Engineer: The target is a RidA family protein from Eubacteriales: MESEIKKYGCFVKGVEQKYPNVAPGTPIYANAVVVDNIVYVSGMTAQKFEDGSCTTNTMQDQMWVALSKMKQVLEEAGSCLENVFKTFIMLKDIKDYPVMRATELKFYQEYAPELAEHPAASTILQAGCLARPEFLVEIECMAVLNRKKD

The starting design is a minibinder of 92 residues: DEDAFSESENEAVQNIIELLQDASDDEIEELIELFENSGAEEVIAALESSSGVDAELREAIAAFLSQSNSERNFRFLFFLIEQMWEWKQWQR

Structure prediction before any mutation:
Amino acid sequence: MESEIKKYGCFVKGVEQKYPNVAPGTPIYANAVVVDNIVYVSGMTAQKFEDGSCTTNTMQDQMWVALSKMKQVLEEAGSCLENVFKTFIMLKDIKDYPVMRATELKFYQEYAPELAEHPAASTILQAGCLARPEFLVEIECMAVLNRKKD
Amino acid sequence: DEDAFSESENEAVQNIIELLQDASDDEIEELIELFENSGAEEVIAALESSSGVDAELREAIAAFLSQSNSERNFRFLFFLIEQMWEWKQWQR
Repeated sequence: MESEIKKYGCFVKGVEQKYPNVAPGTPIYANAVVVDNIVYVSGMTAQKFEDGSCTTNTMQDQMWVALSKMKQVLEEAGSCLENVFKTFIMLKDIKDYPVMRATELKFYQEYAPELAEHPAASTILQAGCLARPEFLVEIECMAVLNRKKD
Repeated sequence: DEDAFSESENEAVQNIIELLQDASDDEIEELIELFENSGAEEVIAALESSSGVDAELREAIAAFLSQSNSERNFRFLFFLIEQMWEWKQWQR
């Protein structure tokens, strides 16, 4: 039995950006890949999709940006934040864990209240470094594409 | 409108984080009970009379909750206090 695979960039003003705002014509990763009914979202940092900048320097602000990007990518793939069942979170400094979780809970309470009440499976670790030294957090997730109602 | 904290709010959050890291279990439990049963105005008033919570921590919390976006700040701070409690339990 063969699996169907779809790959997604992000969309700015309804136009698909084929890859994160990194310039050249050679893509190095997709923002999301869908295999059958599972959405796999690449790690999201505080690097903005629009111009590649990182203008935030606290865990609460960077996590909010990363989660906003994750929500956007899920929606562009045809899923939503409520469909997330697994997160994987890399912290530059594990001592930021309480702030990271407080921000995550606040974000879910606003945009995905079922997920706030019934959290996804989650893995947390401290990374030696992230791709840029100013990044404090990177989060990836998995979600179902279409959720069956009970 | 990104729902971001102002520079002064971020400074207050960092100060509160440091103070919570040094707070006793009894202080954090008292704060959790207070936040569970109150809104921002009640918490501020109760902290003015509290003798169980360090004065510097009480002042920092009250200042953060008194800012213009008090409902957002209250909810975020309650989550932060709860997650700090759980994180400290993990460290035992």

Where do they meet?

Analyst: The structures and binding outcomes here are computational estimates, and none has been measured. The site spans two mostly helical stretches of the target, Thr55 to Val65 and Ile94 to Gln109. The binder's helix 5 lies along the second, with Phe76, Phe79, Leu80, Gln83, Met84 and Trp87 covering the area around target Pro98, Ala102 and Leu105. From the binder's helix 1, Asn10 hydrogen-bonds to target Gln60 and Asp61, and Ile17 rests on target Val99. The binder's N-terminal loop reaches target Gln60 and Trp64.

Engineer: What does mutating Asp3 to Phe in that loop do?

Analyst: The variant is predicted to bind more tightly and becomes the running best. The aspartate lies against target Trp64, near the like charge of Glu110, while the phenylalanine meets target Thr56, Asp61 and Val65. Trading a charge for nonpolar surface may help, but the neighbors shift too: binder Ala4 and the backbone of Asp1 now engage target Trp64, and Asp1 comes near target Glu110.

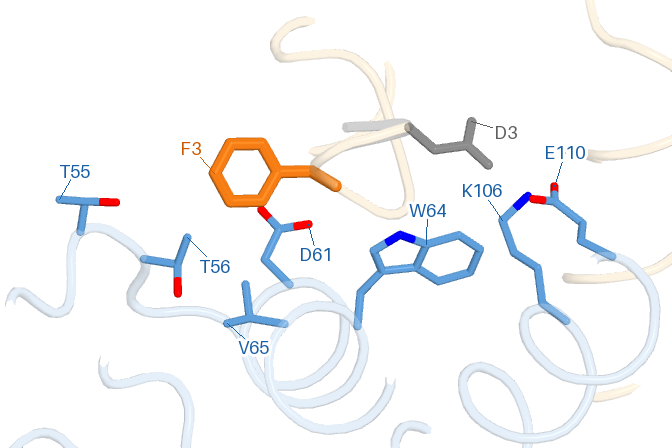
Binder Asp3 to Phe, with the old side chain gray, the new one orange, and target residues including Thr56, Asp61, Trp64, Val65 and Glu110 blue. The close-ups each come from a single predicted structure, whose polar contacts are dashed; the discussion ignores those that don't recur across predictions.

Engineer: What about Arg75 to Asn, Leu80 to Ile and Gln83 to Asn in the binder's helix 5?

Analyst: Predicted binding is far weaker, so the running best stands. Beforehand, Leu80 and Gln83 together cover target Pro98, Val99, Arg101 and Ala102, while binder Arg75 only grazes target Gln109. The variant cannot be placed reliably, so its contacts are unknown. Asparagine and isoleucine suit helices less well than the residues they replace, which may contribute, but no single mutation can be blamed.

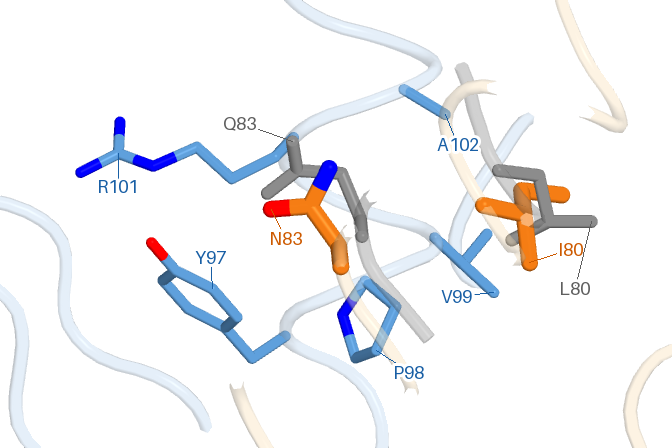
Binder Gln83 to Asn and Leu80 to Ile beside target Pro98, Val99, Arg101 and Ala102.

Engineer: And binder Phe5 to Leu, Gln14 to Asn and Phe79 to Leu?

Analyst: Predicted affinity increases, and all three carry forward. In the loop, Leu5 keeps target Gln60 but lets go of Lys106. In helix 1, Asn14 preserves the hydrogen bond to target Gln60 and leaves Thr58. In helix 5, Leu79 stays on target Ala102 and Leu105 and exchanges Gln109 for Lys106. Leucine may fit that largely nonpolar patch better than a ring, though the gain belongs to the whole set.

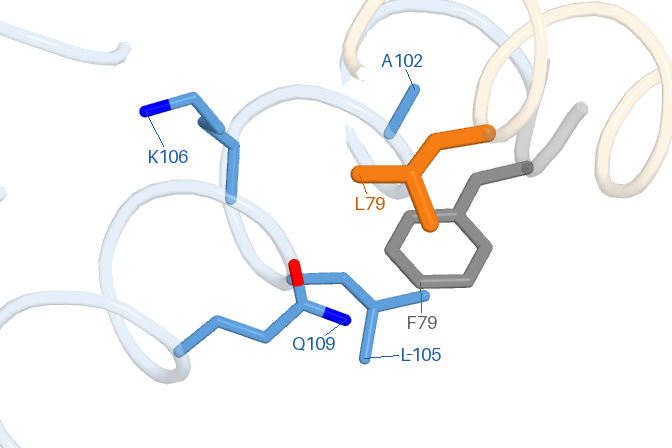
Binder Phe79 to Leu with target Ala102, Leu105, Lys106 and Gln109.

Engineer: How do binder Gln21 to Arg and Arg75 to Ser fare?

Analyst: Predicted binding is stronger, and both join the running best. Gln21, in helix 1, only brushes target Lys95. Arginine lies against that lysine, hydrogen-bonds to its backbone and forms a salt bridge with target Asp96. In helix 5, Ser75 hydrogen-bonds to target Lys106, where the old arginine has no steady partner. Either mutation could supply the gain.

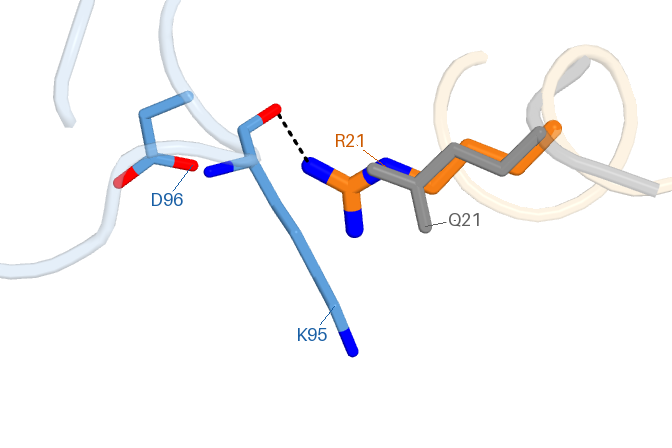
Binder Gln21 to Arg with target Lys95 and Asp96.

Engineer: What happens with binder Asn14 to Glu?

Analyst: Predicted affinity is about the same, so Asn14 stays. Both side chains hydrogen-bond to target Gln60. The longer glutamate also reaches target Thr58, with no evident benefit.

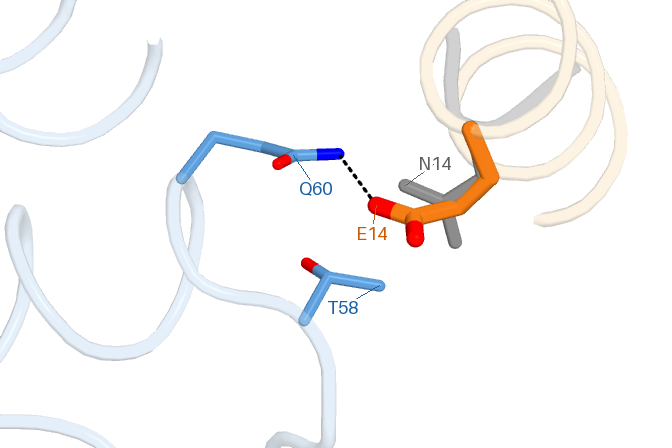
Binder Asn14 to Glu with target Thr58 and Gln60.

Engineer: And Asp1 to Met, at the tip of the binder's loop?

Analyst: Predicted binding hardly changes, and the mutation is left out. Either residue merely skims target Trp64 and Tyr111, so methionine probably buries little of its nonpolar surface.

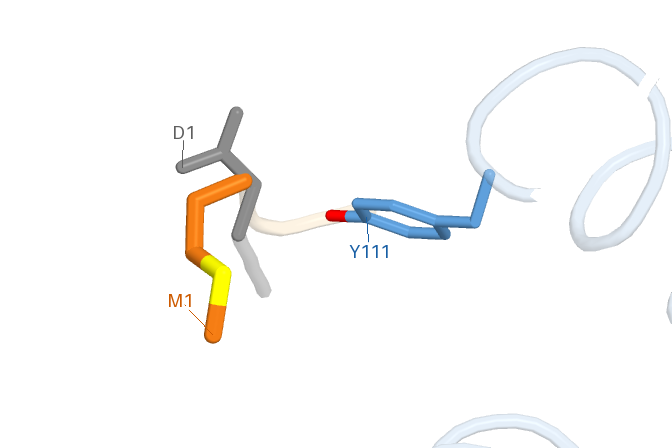
Binder Asp1 to Met with target Tyr111.

Engineer: What does Trp87 to Phe do in the binder's helix 5?

Analyst: The variant is predicted to bind about as tightly, so Trp87 remains. Phenylalanine keeps target Ile94, Tyr97 and Pro98 and adds Lys95. The smaller aromatic ring seems sufficient for this patch.

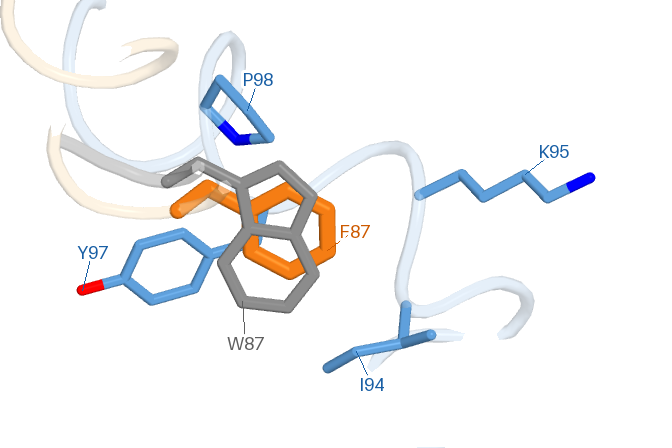
Binder Trp87 to Phe with target Ile94, Lys95, Tyr97 and Pro98.

Engineer: How about Leu79 to Ile with Leu80 to Met in the same helix?

Analyst: Predicted affinity decreases, and both leucines stay. Ile79 touches the same target residues as leucine, Ala102, Leu105 and Lys106, while Met80 keeps target Val99 and trades Pro98 for Ala102. Binder Gln83 loses target Ala102, and binder Asn10 loses a hydrogen bond to target Thr58. Altered packing along the helix could be responsible, but the contacts single out neither mutation.

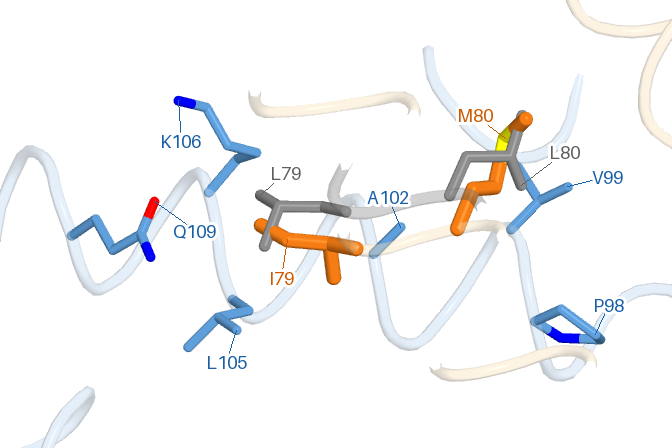
Binder Leu79 to Ile and Leu80 to Met with target Pro98, Val99, Ala102, Leu105 and Lys106.

Engineer: What comes of Ala4 to Phe in the binder's loop?

Analyst: This variant is predicted to bind more tightly and becomes the running best. Alanine has no lasting contact, whereas phenylalanine nestles against target Gln60, Trp64 and Lys106. The backbones of binder Phe4 and Leu5 now hydrogen-bond to target Asp61, and binder Phe3 gives up target Gln60 and Trp64 for Thr56. The new ring plausibly anchors the loop against the tryptophan and the lysine's hydrocarbon stem.

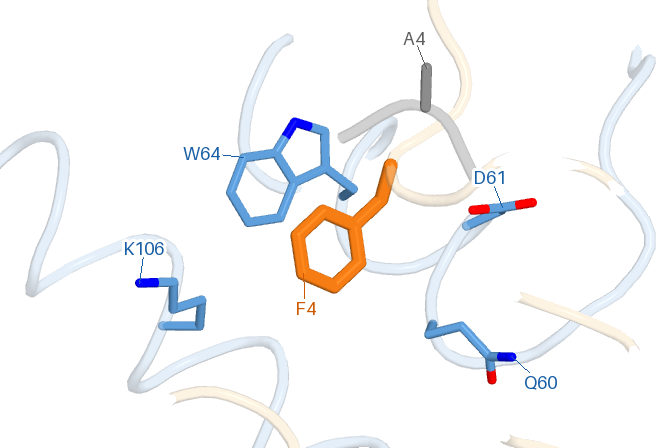
Binder Ala4 to Phe with target Gln60, Asp61, Trp64 and Lys106.

Engineer: And binder Asn10 to Met together with Leu79 to Val?

Analyst: Predicted affinity decreases sharply, so neither is kept. Met10 still touches target Thr58 and Asp61 but lacks asparagine's hydrogen bonds to Gln60 and Asp61, and binder Asn14 also loses its bond to target Gln60. The shorter Val79 no longer reaches target Lys106. With contacts lost from both helices, either mutation or both could account for the drop.

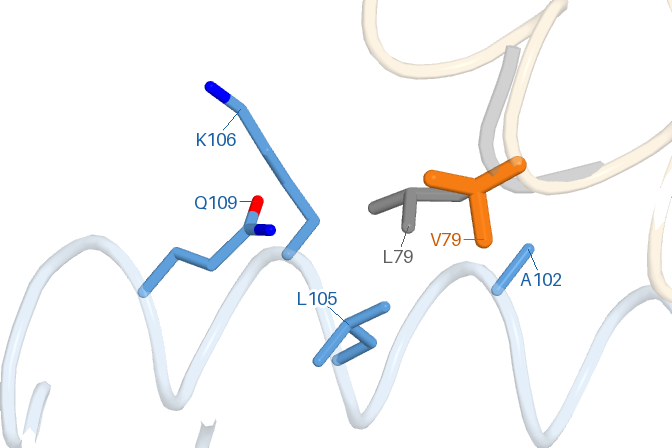
Binder Leu79 to Val with target Ala102, Leu105, Lys106 and Gln109.

Engineer: What about binder Val13 to Thr with Leu79 to Ile?

Analyst: The pair is predicted to bind more weakly, leaving the running best unchanged. Position 13, in helix 1, only grazes target Gln60 either way. Ile79 holds target Ala102 and Leu105 but here misses Lys106. Isoleucine and valine branch next to the backbone, which may fit this helical position poorly, although neither appears without another mutation.

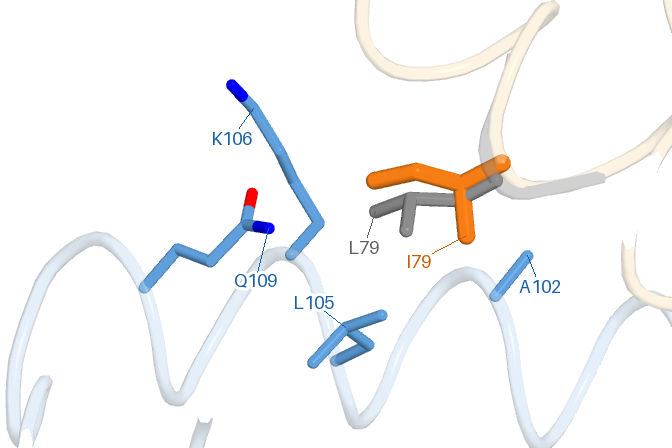
Binder Leu79 to Ile with target Ala102, Leu105, Lys106 and Gln109.

Engineer: How does binder Asp1 to Gln fare?

Analyst: Predicted binding stays level, and Asp1 is retained. Neither residue holds a steady contact with the target, which may be why removing the charge matters little.

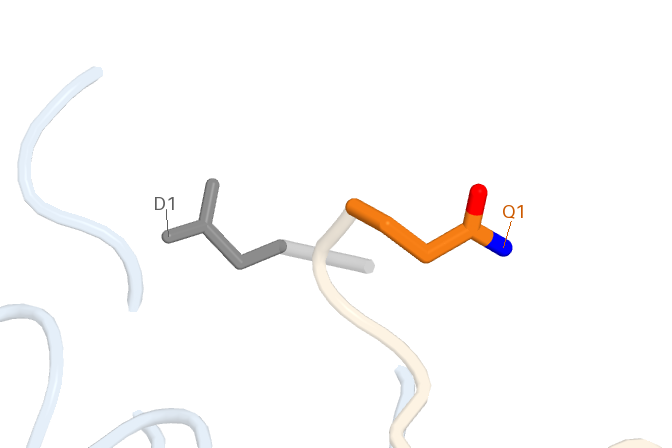
Binder Asp1 to Gln, with the old binder overlaid on the new pose and no target residue near enough to draw.

Engineer: And binder Asp1 to Glu?

Analyst: Predicted affinity is essentially unchanged, so this is left out too. Glutamate keeps the charge and reaches farther than aspartate, but gains only a glancing touch on target Trp64.

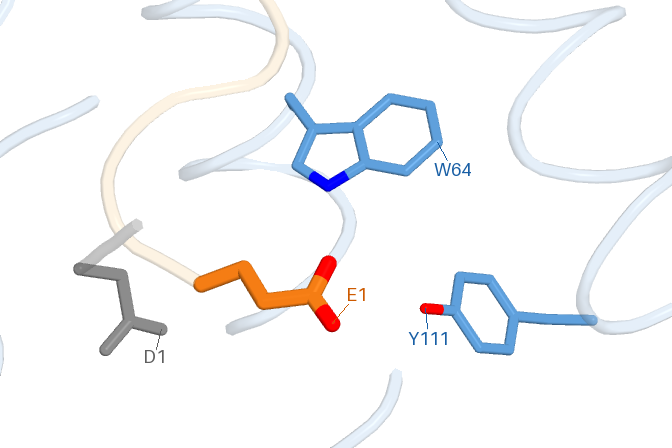
Binder Asp1 to Glu with target Trp64 and Tyr111, the old binder overlaid on the new pose.

Engineer: What happens with Met84 to Ala in the binder's helix 5?

Analyst: There is little change in predicted binding, and Met84 stays. Methionine rests on target Pro98 while alanine scarcely reaches it, suggesting that this contact contributes little.

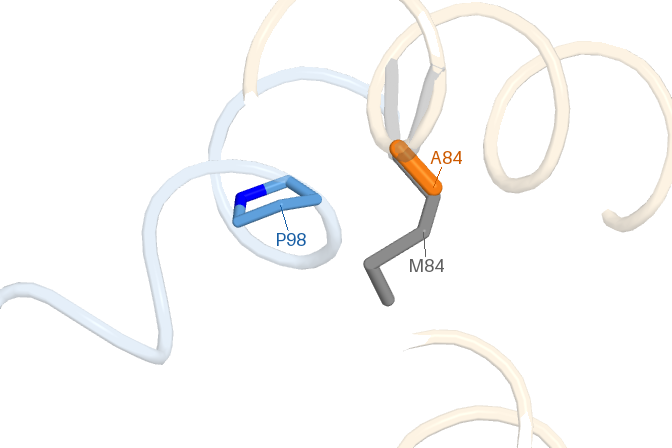
Binder Met84 to Ala with target Pro98.

Engineer: How about Arg21 to His in the binder's helix 1?

Analyst: The variant is predicted to bind similarly, and the running best keeps arginine. Histidine still lies against target Lys95 and hydrogen-bonds to its backbone. The salt bridge to target Asp96 disappears, so it seems dispensable.

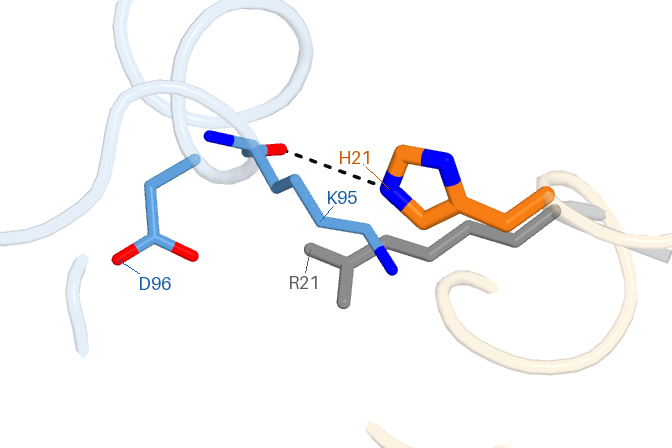
Binder Arg21 to His with target Lys95 and Asp96.

Engineer: What does Phe3 to Leu do in the binder's loop?

Analyst: Predicted affinity holds about steady, and Phe3 remains. Leucine gives up the ring's contacts with target Thr56 and Asp61, and binder Phe4 loses its backbone bond to Asp61. The contacts don't explain why this costs so little, though Phe4's ring may be enough to hold the loop.

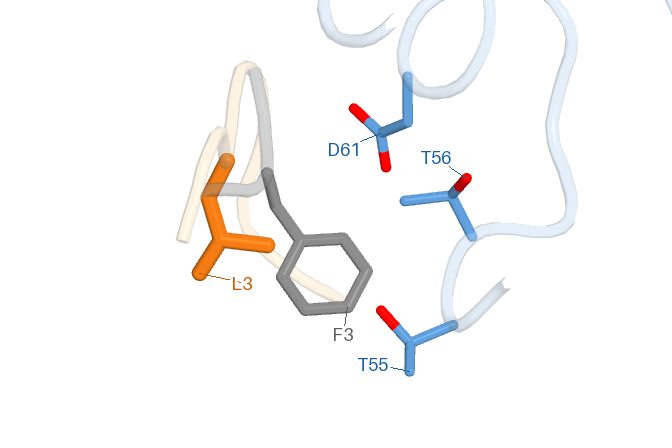
Binder Phe3 to Leu with target Thr55, Thr56 and Asp61.

Engineer: And binder Met84 to Phe?

Analyst: Predicted binding is much the same, so the mutation is not kept. The ring retains target Pro98 and adds Val99. Since alanine fares similarly, size appears to matter little here.

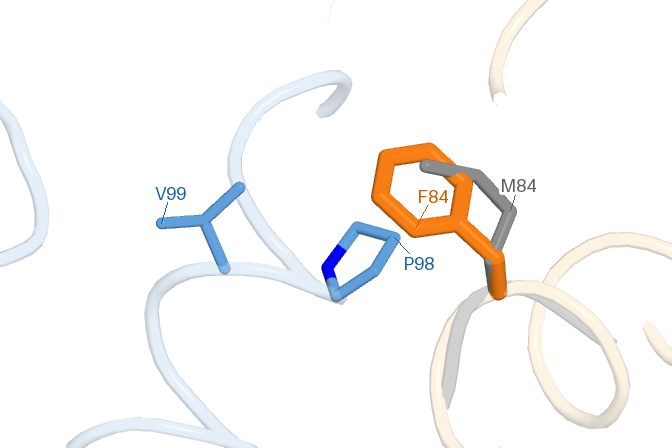
Binder Met84 to Phe with target Pro98 and Val99.

Engineer: Which design is best overall?

Analyst: It carries Asp3 to Phe, Ala4 to Phe, Phe5 to Leu, Gln14 to Asn, Gln21 to Arg, Arg75 to Ser and Phe79 to Leu. It is predicted to bind far more tightly than the start, with a confidently modelled interface. Its sequence is: DEFFLSESENEAVNNIIELLRDASDDEIEELIELFENSGAEEVIAALESSSGVDAELREAIAAFLSQSNSERNFSFLFLLIEQMWEWKQWQR

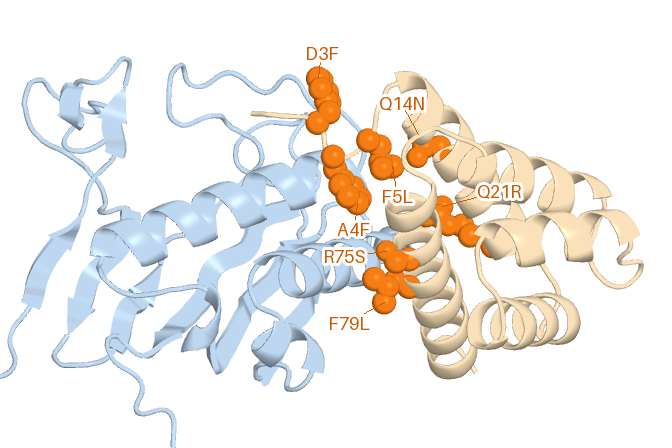
The final complex, with the target pale blue, the binder pale orange and side chains that differ from the start as orange spheres.

Engineer: So what does this target want from a binder?

Analyst: The predictions favor a largely nonpolar helix face over target Pro98, Val99, Ala102 and Leu105. The binder supplies it with Phe76, leucines at 79 and 80, and an aromatic ring at 87, alongside Gln83. In the binder's loop, they favor phenylalanine at 4 against target Trp64 and Lys106, and a nonpolar residue at 3 over aspartate.

The favored polar contacts run from binder Asn10 to target Gln60 and Asp61, from asparagine or glutamate at binder position 14 to target Gln60, and from arginine or histidine at binder position 21 to the backbone of target Lys95. Binder Ser75 may help through target Lys106, though its share is not isolated. Binder positions 1 and 84 accept varied side chains without predicted gain.

The predictions disfavor variants with isoleucine or valine at binder position 79, a nonpolar residue at 10, a replacement for Leu80 or a shortened Gln83. Each of those warnings rests on combined mutations, so the individual costs remain uncertain.